Researcher: The target is a bacterial protein containing a polymerase nucleotidyl transferase domain. Its site combines strand residues with surrounding helices and loops.

Target sequence: MTIETFIEKLKEACPAGLLSVVLYGSAAAGDHLPKKSDLNILVLLADLKLQRLKALAPVAAAWDRAGHPAPLLFTPGQLRQSADVFPIELLDMQDAHRILVGEDLIGAIEVHRNNLRLQIEHELKGQHIQLRREYLLTRGKAGAVVRLMVESLSTFMVLFRAALRLYQPAVPLQKMEALKALTAFIPFRLDVFQTLQAVKAGEQSRRGLPVDELFSGYLESIELVINAVDSFDTSGG

Starting minibinder, 74 residues: GRPDPPQLRALKARLRDLARRLREALARVDAAGGGASDEQYAEVEETLFEEFFAMMVVNFRWNDAENRAFLRSL

Predicted structure:
Amino acid sequence: MTIETFIEKLKEACPAGLLSVVLYGSAAAGDHLPKKSDLNILVLLADLKLQRLKALAPVAAAWDRAGHPAPLLFTPGQLRQSADVFPIELLDMQDAHRILVGEDLIGAIEVHRNNLRLQIEHELKGQHIQLRREYLLTRGKAGAVVRLMVESLSTFMVLFRAALRLYQPAVPLQKMEALKALTAFIPFRLDVFQTLQAVKAGEQSRRGLPVDELFSGYLESIELVINAVDSFDTSGG
Amino acid sequence: GRPDPPQLRALKARLRDLARRLREALARVDAAGGGASDEQYAEVEETLFEEFFAMMVVNFRWNDAENRAFLRSL
Repeated sequence: MTIETFIEKLKEACPAGLLSVVLYGSAAAGDHLPKKSDLNILVLLADLKLQRLKALAPVAAAWDRAGHPAPLLFTPGQLRQSADVFPIELLDMQDAHRILVGEDLIGAIEVHRNNLRLQIEHELKGQHIQLRREYLLTRGKAGAVVRLMVESLSTFMVLFRAALRLYQPAVPLQKMEALKALTAFIPFRLDVFQTLQAVKAGEQSRRGLPVDELFSGYLESIELVINAVDSFDTSGG
Repeated sequence: GRPDPPQLRALKARLRDLARRLREALARVDAAGGGASDEQYAEVEETLFEEFFAMMVVNFRWNDAENRAFLRSL
């Protein structure tokens, strides 16, 4: 099922009350739809009453069977509520979305800076605790420690990019560029993150890595960002 | 493959519970045959809303083929 056919089926199922169809995430960040990217779709509806859900279920199921992420179904009110609870995700959507049908109901949603700061702090602290717990399970074995860092890297890069939003209104879409920009405010070990990204991409060998030094710098960097976010004063914004 | 991070494990457990609760809530509305109470309809809508929020987090943070297959299994 192509995205064009999916949109046609949505319009047929909901001739009234289909407010917007939104492409978000990496596929929305480019000028053209890439052939290999996952197509993350948000469907905005006037209501989510049972009759409408029954009409949409076959269309959503066919889209999912085509190998795409299941579409998100929200009303505008529910989407605004997500901005209070999930400001990181809504801000990322605002930065990288494309309207396929209807109006842009995404861009005008207000995200409060204190909610953003609280989500970043909470998630960084939780992930930092889990990273230390998982390290104990590796028993210090170099291969397992490298794997732990590589597998957790995307999570911390998302959160560091989110932390940059506290310091400037526009942040780079590319996560490593956002991490570079964050060093102007928080002096964490960017080189550690660059090394781990190269290892993850297969561009650098895992052999001979200074694993203990890398992990120490990784933990210390996360701690520096946590401390900066914890003490960040949102009253001025 | 790899074990899921603890936050993803908890989120998957929550999604399984929400999917079960949604099926049960829908069955209660269907059994009422058009006579479902406002509370029964509200239960369906609230459970679905919670499910979509949890799916949004998976789609933003852990959007890979394994986790897409998990979401399809619900």

Modeller: Every structure and effect here comes from computed predictions of the interface, not from measurement.

Researcher: The starting binder has no reliable placement, so its Met56 has no assignable contacts. How does M56W look for binding?

Modeller: Poor; predicted binding deteriorates. The mutant cannot be placed reliably either, so contacts offer no explanation. The start remains the running best.

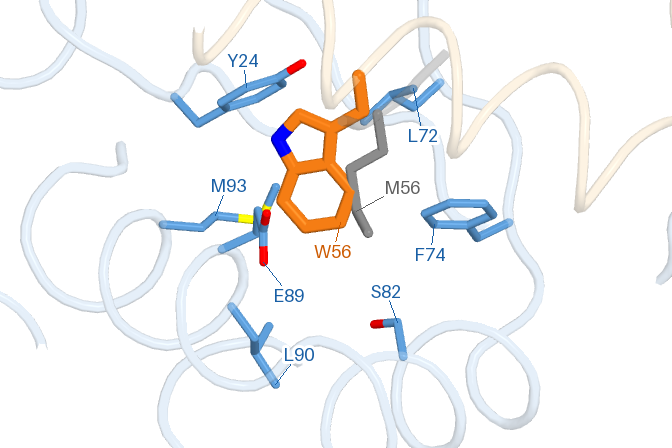
M56W, with the old side chain gray and the new orange, near target Leu72, Phe74 and Met93 in blue. In every panel, a dashed line is a polar contact in that particular model; the description keeps to bonds found in a majority of the models.

Researcher: Binder Phe52 likewise has no defined partners. Is binding preserved, improved or reduced following F52Q?

Modeller: Improved, in the prediction, and F52Q carries forward. The binder now settles into place, its Gln52 hydrogen-bonding to the backbone of target Leu73 and resting against target Phe74. A flexible side chain may fit beside this strand better than a ring.

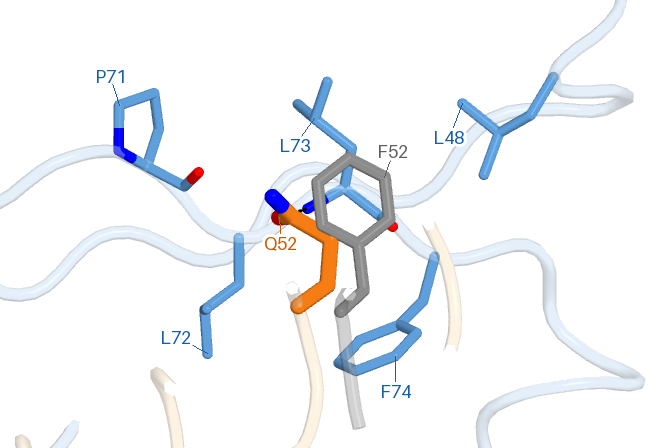
F52Q beside target Leu72, Leu73 and Phe74.

Researcher: Binder Arg2, in a loop, lies against target Glu151. How does R2N affect the favourability of binding?

Modeller: It is predicted to be essentially unaffected. Asn2 only grazes that glutamate, suggesting the contact matters little. Arg2 stays.

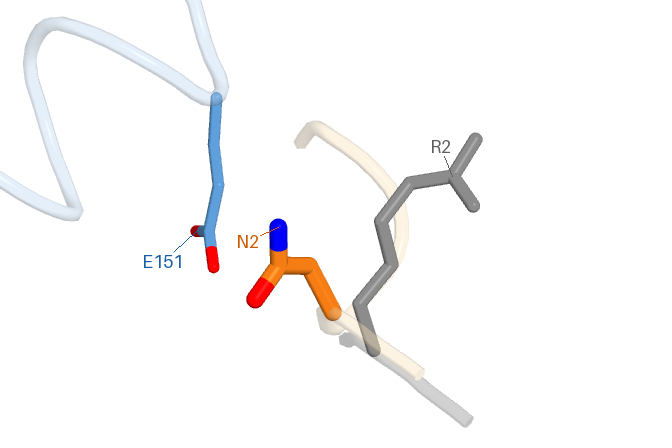
R2N beside target Glu151.

Researcher: Phe53, on binder helix 2, touches target Ser82 and Phe86. How does F53L look?

Modeller: Very promising: predicted binding improves greatly, making this the running best. Leu53 keeps both partners and adds target Phe74. Binder Met56 and Val57 reach target Phe86, although Val57 leaves target Glu89 and binder Arg72 loses its salt bridge to target Asp64. The smaller residue probably lets the helix seat better.

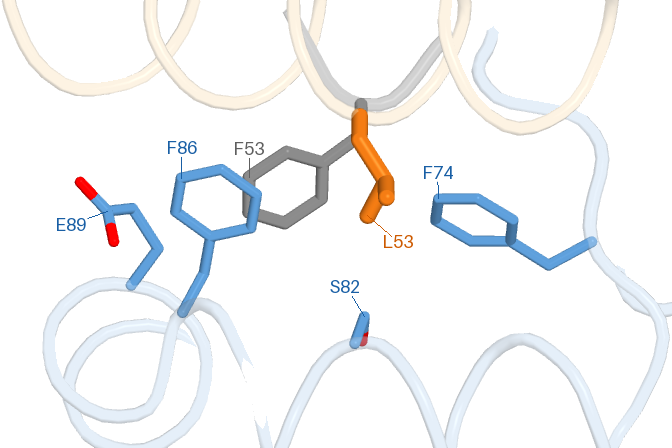
F53L among target Phe74, Ser82 and Phe86.

Researcher: On the same helix, binder Leu48 contacts target Leu53. Is binding preserved, improved or reduced following L48F?

Modeller: Improved, as modelled, so it is kept. Phe48 spans target Leu53 and Leu73, plausibly filling more hydrophobic space. Binder Glu45 and Asn63 also meet target Lys49 and Pro69 respectively, and binder Asn59 hydrogen-bonds to the backbone of target Ala70.

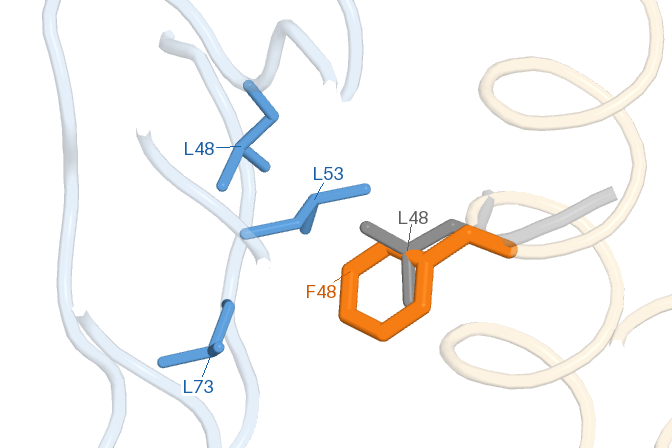
L48F near target Leu48, Leu53 and Leu73.

Researcher: Binder Phe60, late in helix 2, covers target Tyr24, Glu89, Asp92 and Met93. How does F60V affect the favourability of binding?

Modeller: The prediction hardly moves. Val60 retains only Glu89 and Met93, while binder Met56 and Val57 rearrange their contacts, perhaps compensating. The running best keeps Phe60.

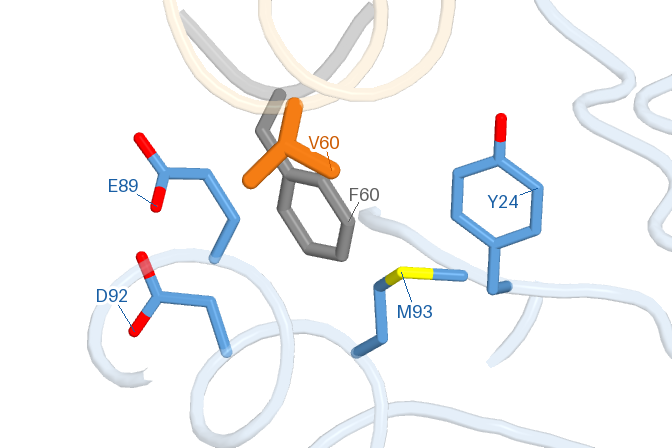
F60V near target Tyr24, Glu89, Asp92 and Met93.

Researcher: How does L53Q+N59L+F60V+R68H look? Binder Leu53 and Phe60 sit as described. Binder Asn59 hydrogen-bonds to target Tyr24 and Ala70, while Arg68, on helix 3, bonds to the backbone of target Gly67 and touches target His68 and Pro69.

Modeller: Promising: predicted binding improves, and all four carry forward. Gln53 keeps target Phe74 and Phe86 and hydrogen-bonds to Ser82. Leu59 meets target Leu72, Val60 touches target Glu89 and Met93, and binder His68 lies against target Asp38 and Pro69. The new hydrogen bond and hydrophobic contact may help, but no single substitution can be credited.

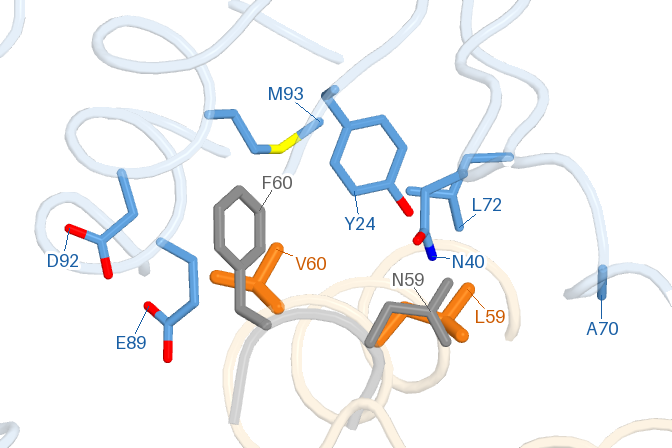
F60V+N59L near target Tyr24, Leu72, Glu89 and Met93.

Researcher: Binder Gln52 still bonds to the backbone of target Leu73 and touches Phe74. Is binding preserved, improved or reduced following Q52M?

Modeller: Preserved, by prediction. Met52 lies along target Leu72, Leu73 and Phe74, so flexible packing can apparently replace the hydrogen bond. Gln52 stays.

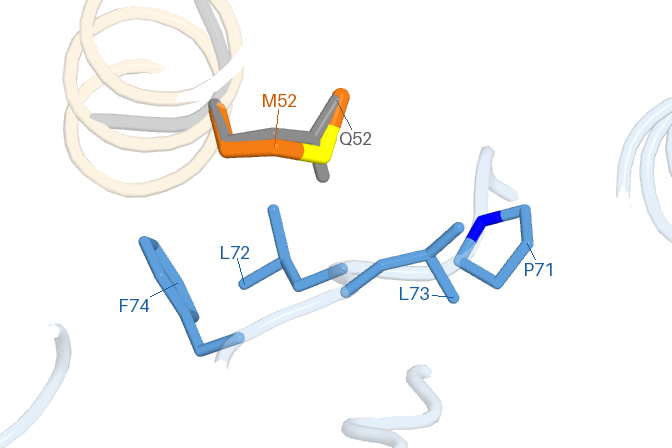
Q52M beside target Leu72, Leu73 and Phe74.

Researcher: Arg72, on binder helix 3, touches target Asp64 and hydrogen-bonds to the target backbone at Gly67 and His68. What does R72Q do to the favourability of binding?

Modeller: Little change is predicted, and Arg72 remains. Gln72 bonds to the side chain and backbone of target Asp64, possibly an even trade.

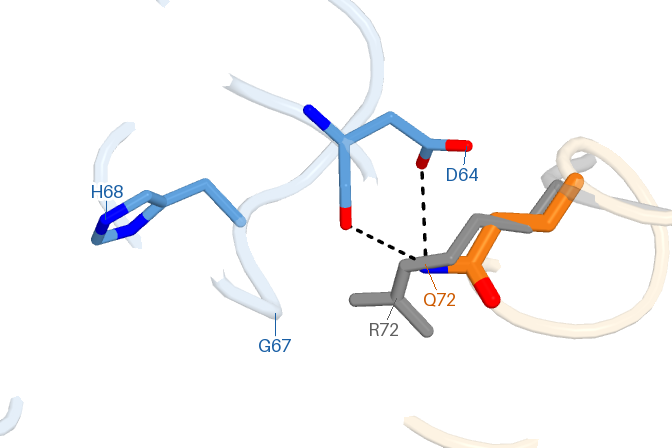
R72Q near target Asp64, Gly67 and His68.

Researcher: How does R72D look, replacing that same arginine and its backbone bonds?

Modeller: Unremarkable, with computed binding about unchanged, so it is not adopted. Asp72 puts a negative charge near target Asp64, and tolerance of even that suggests this position contributes little.

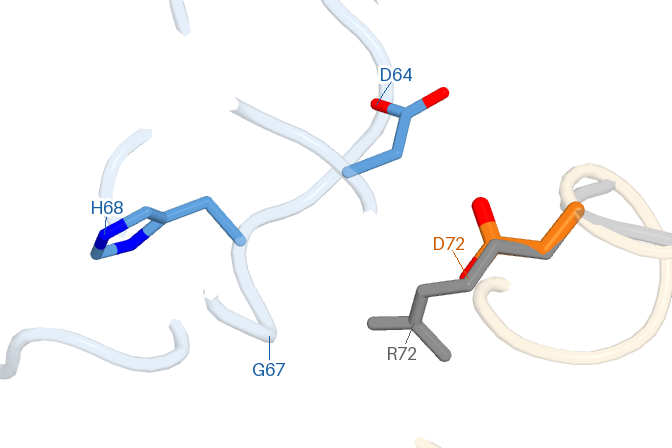
R72D near target Asp64, Gly67 and His68.

Researcher: Is binding preserved, improved or reduced following V44I+F49S+Q52F+N63H? Binder Val44 brushes target Leu50 and Leu53, and Phe49 contacts target Phe74, Gln78 and Gln81. Binder Gln52 holds the target strand, and loop residue Asn63 hydrogen-bonds to target Asp38 and Asn40.

Modeller: Sharply reduced, in the prediction, and the mutant is dropped. It has no dependable placement. Losing the ring at 49 and restoring one at 52 are plausible causes, but the four effects cannot be separated.

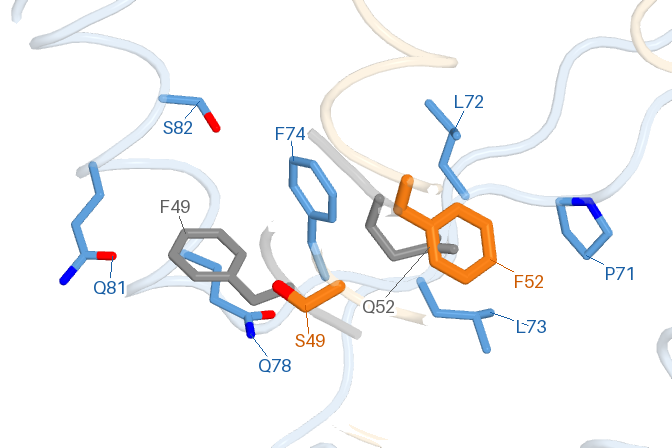
Q52F+F49S near target Leu73, Phe74, Gln78 and Gln81.

Researcher: Binder Met56 nestles among target Leu72, Phe74, Phe86, Leu90 and Met93. How does M56L affect the favourability of binding?

Modeller: As modelled, it stays about level. Leu56 exchanges target Phe86 for Glu89, and binder Gln53 and Val60 lose target Phe74 and Met93 respectively. A medium-sized hydrophobic residue seems sufficient. Met56 is retained.

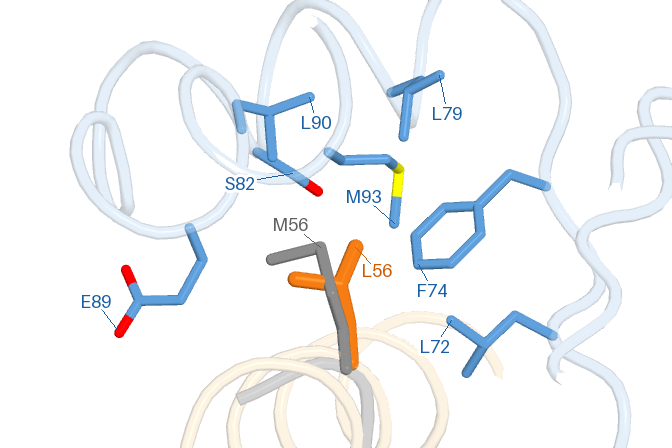
M56L among target Leu72, Phe74, Leu90 and Met93.

Researcher: Binder Asn63 bonds to target Asp38 and Asn40. How does N63D look?

Modeller: Unremarkable; expected binding is much the same. Asp63 keeps only the bond to Asn40, so the other appears dispensable. Asn63 stays.

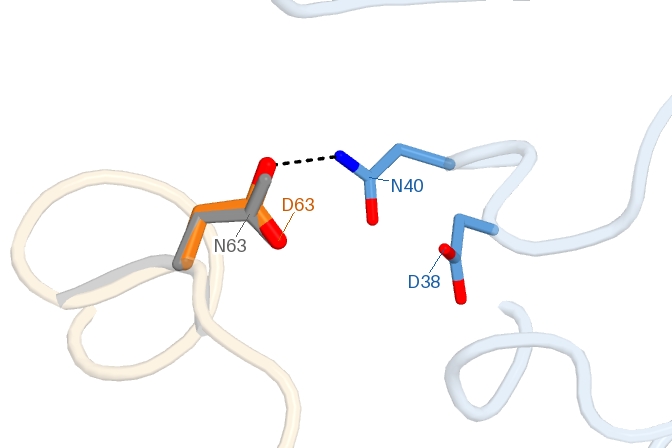
N63D beside target Asp38 and Asn40.

Researcher: Is binding preserved, improved or reduced following P6S+V29E+Q53H+R72N? On binder helix 1, Pro6 touches target Gln130 and Val29 skims target Leu50. Binder Gln53 contacts target Phe74, Ser82 and Phe86, and Arg72 meets target Asp64, Gly67 and His68.

Modeller: Reduced, by prediction, so none is kept. Ser6 retains its partner, Glu29 contacts target Leu50 and forms a salt bridge with Lys54, and Asn72 bonds to target Asp64 and His68. However, His53 loses target Phe74, binder Asp30 loses its own bridge to Lys54, and binder Met56 loses target Leu90. These losses may outweigh the gains, though no substitution is isolated.

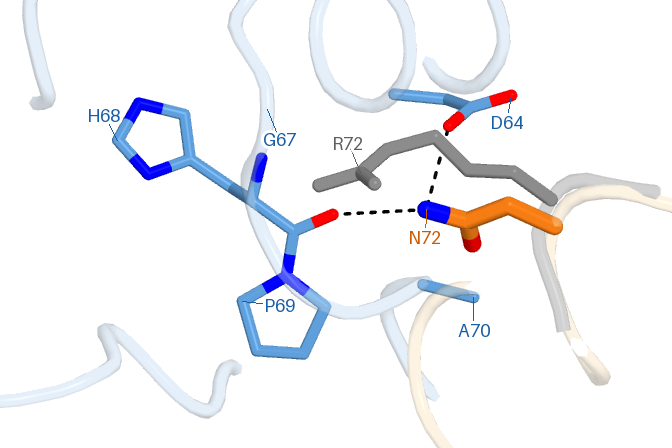
R72N near target Asp64, Gly67 and His68.

Researcher: How does L26I+A65E+H68Y+S73T affect the favourability of binding? Leu26, on binder helix 1, grazes target Leu50. On helix 3, His68 touches target Asp38 and Pro69, while Ala65 and Ser73 lack consistent partners.

Modeller: It is computed to be about the same, and the running best stands. Ile26 rests against target Leu50, Tyr68 keeps the histidine's partners, Glu65 approaches the like-charged target Asp38, and Thr73 makes no lasting contact. The effects may be small or may cancel.

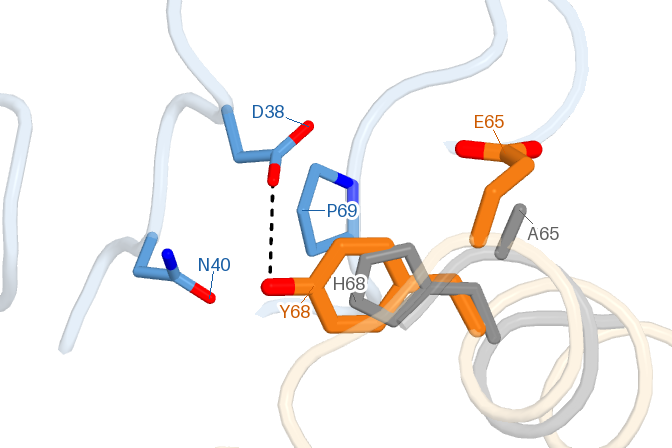
H68Y+A65E near target Asp38, Asn40 and Pro69.

Researcher: How does L26V look, given binder Leu26's faint contact with target Leu50?

Modeller: Unremarkable, with predicted binding essentially unchanged, so Leu26 stays. Binder Val26 and Val44 both settle against that leucine, but extra packing there apparently adds little.

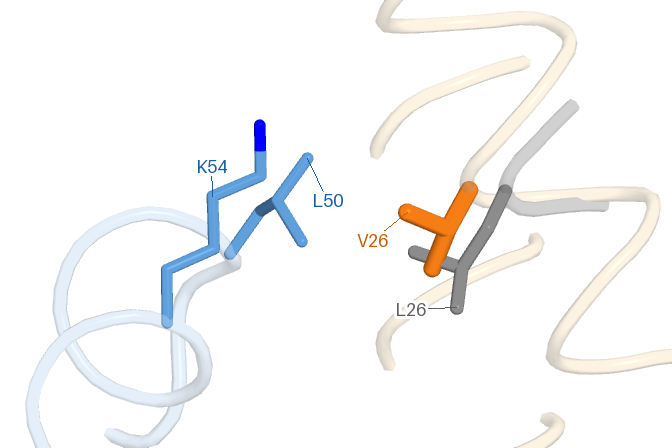
L26V near target Leu50 and Lys54.

Researcher: Which design ranks best overall?

Modeller: The one carrying L48F+F52Q+F53Q+N59L+F60V+R68H, with a confidently modelled interface and predicted binding far better than the start's.

Its sequence is: GRPDPPQLRALKARLRDLARRLREALARVDAAGGGASDEQYAEVEETFFEEQQAMMVVLVRWNDAENHAFLRSL

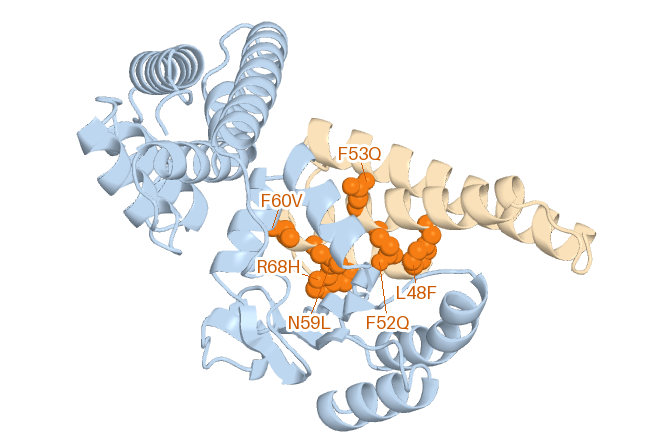
The final complex, with the target pale blue, the binder pale orange and side chains differing from the start as orange spheres.

Researcher: What does this target want from a binder?

Modeller: The predictions favor a helix laid across target Leu72, Leu73, Phe74, Phe86 and Met93. On the binder, that means phenylalanine at 48, flexible glutamine or methionine at 52, leucine or glutamine at 53, and methionine or leucine at 56. Valine suffices at 60. Binder Phe49 and Leu59 add packing, and Arg61 forms salt bridges with target Glu89 and Glu123, though their individual worth is untested. Binder positions 2, 26, 63 and 72 tolerate change.

The predictions argue against phenylalanine at 52 or 53 and, less certainly, tryptophan at 56. Along this stretch, fit appears to matter more than bulk.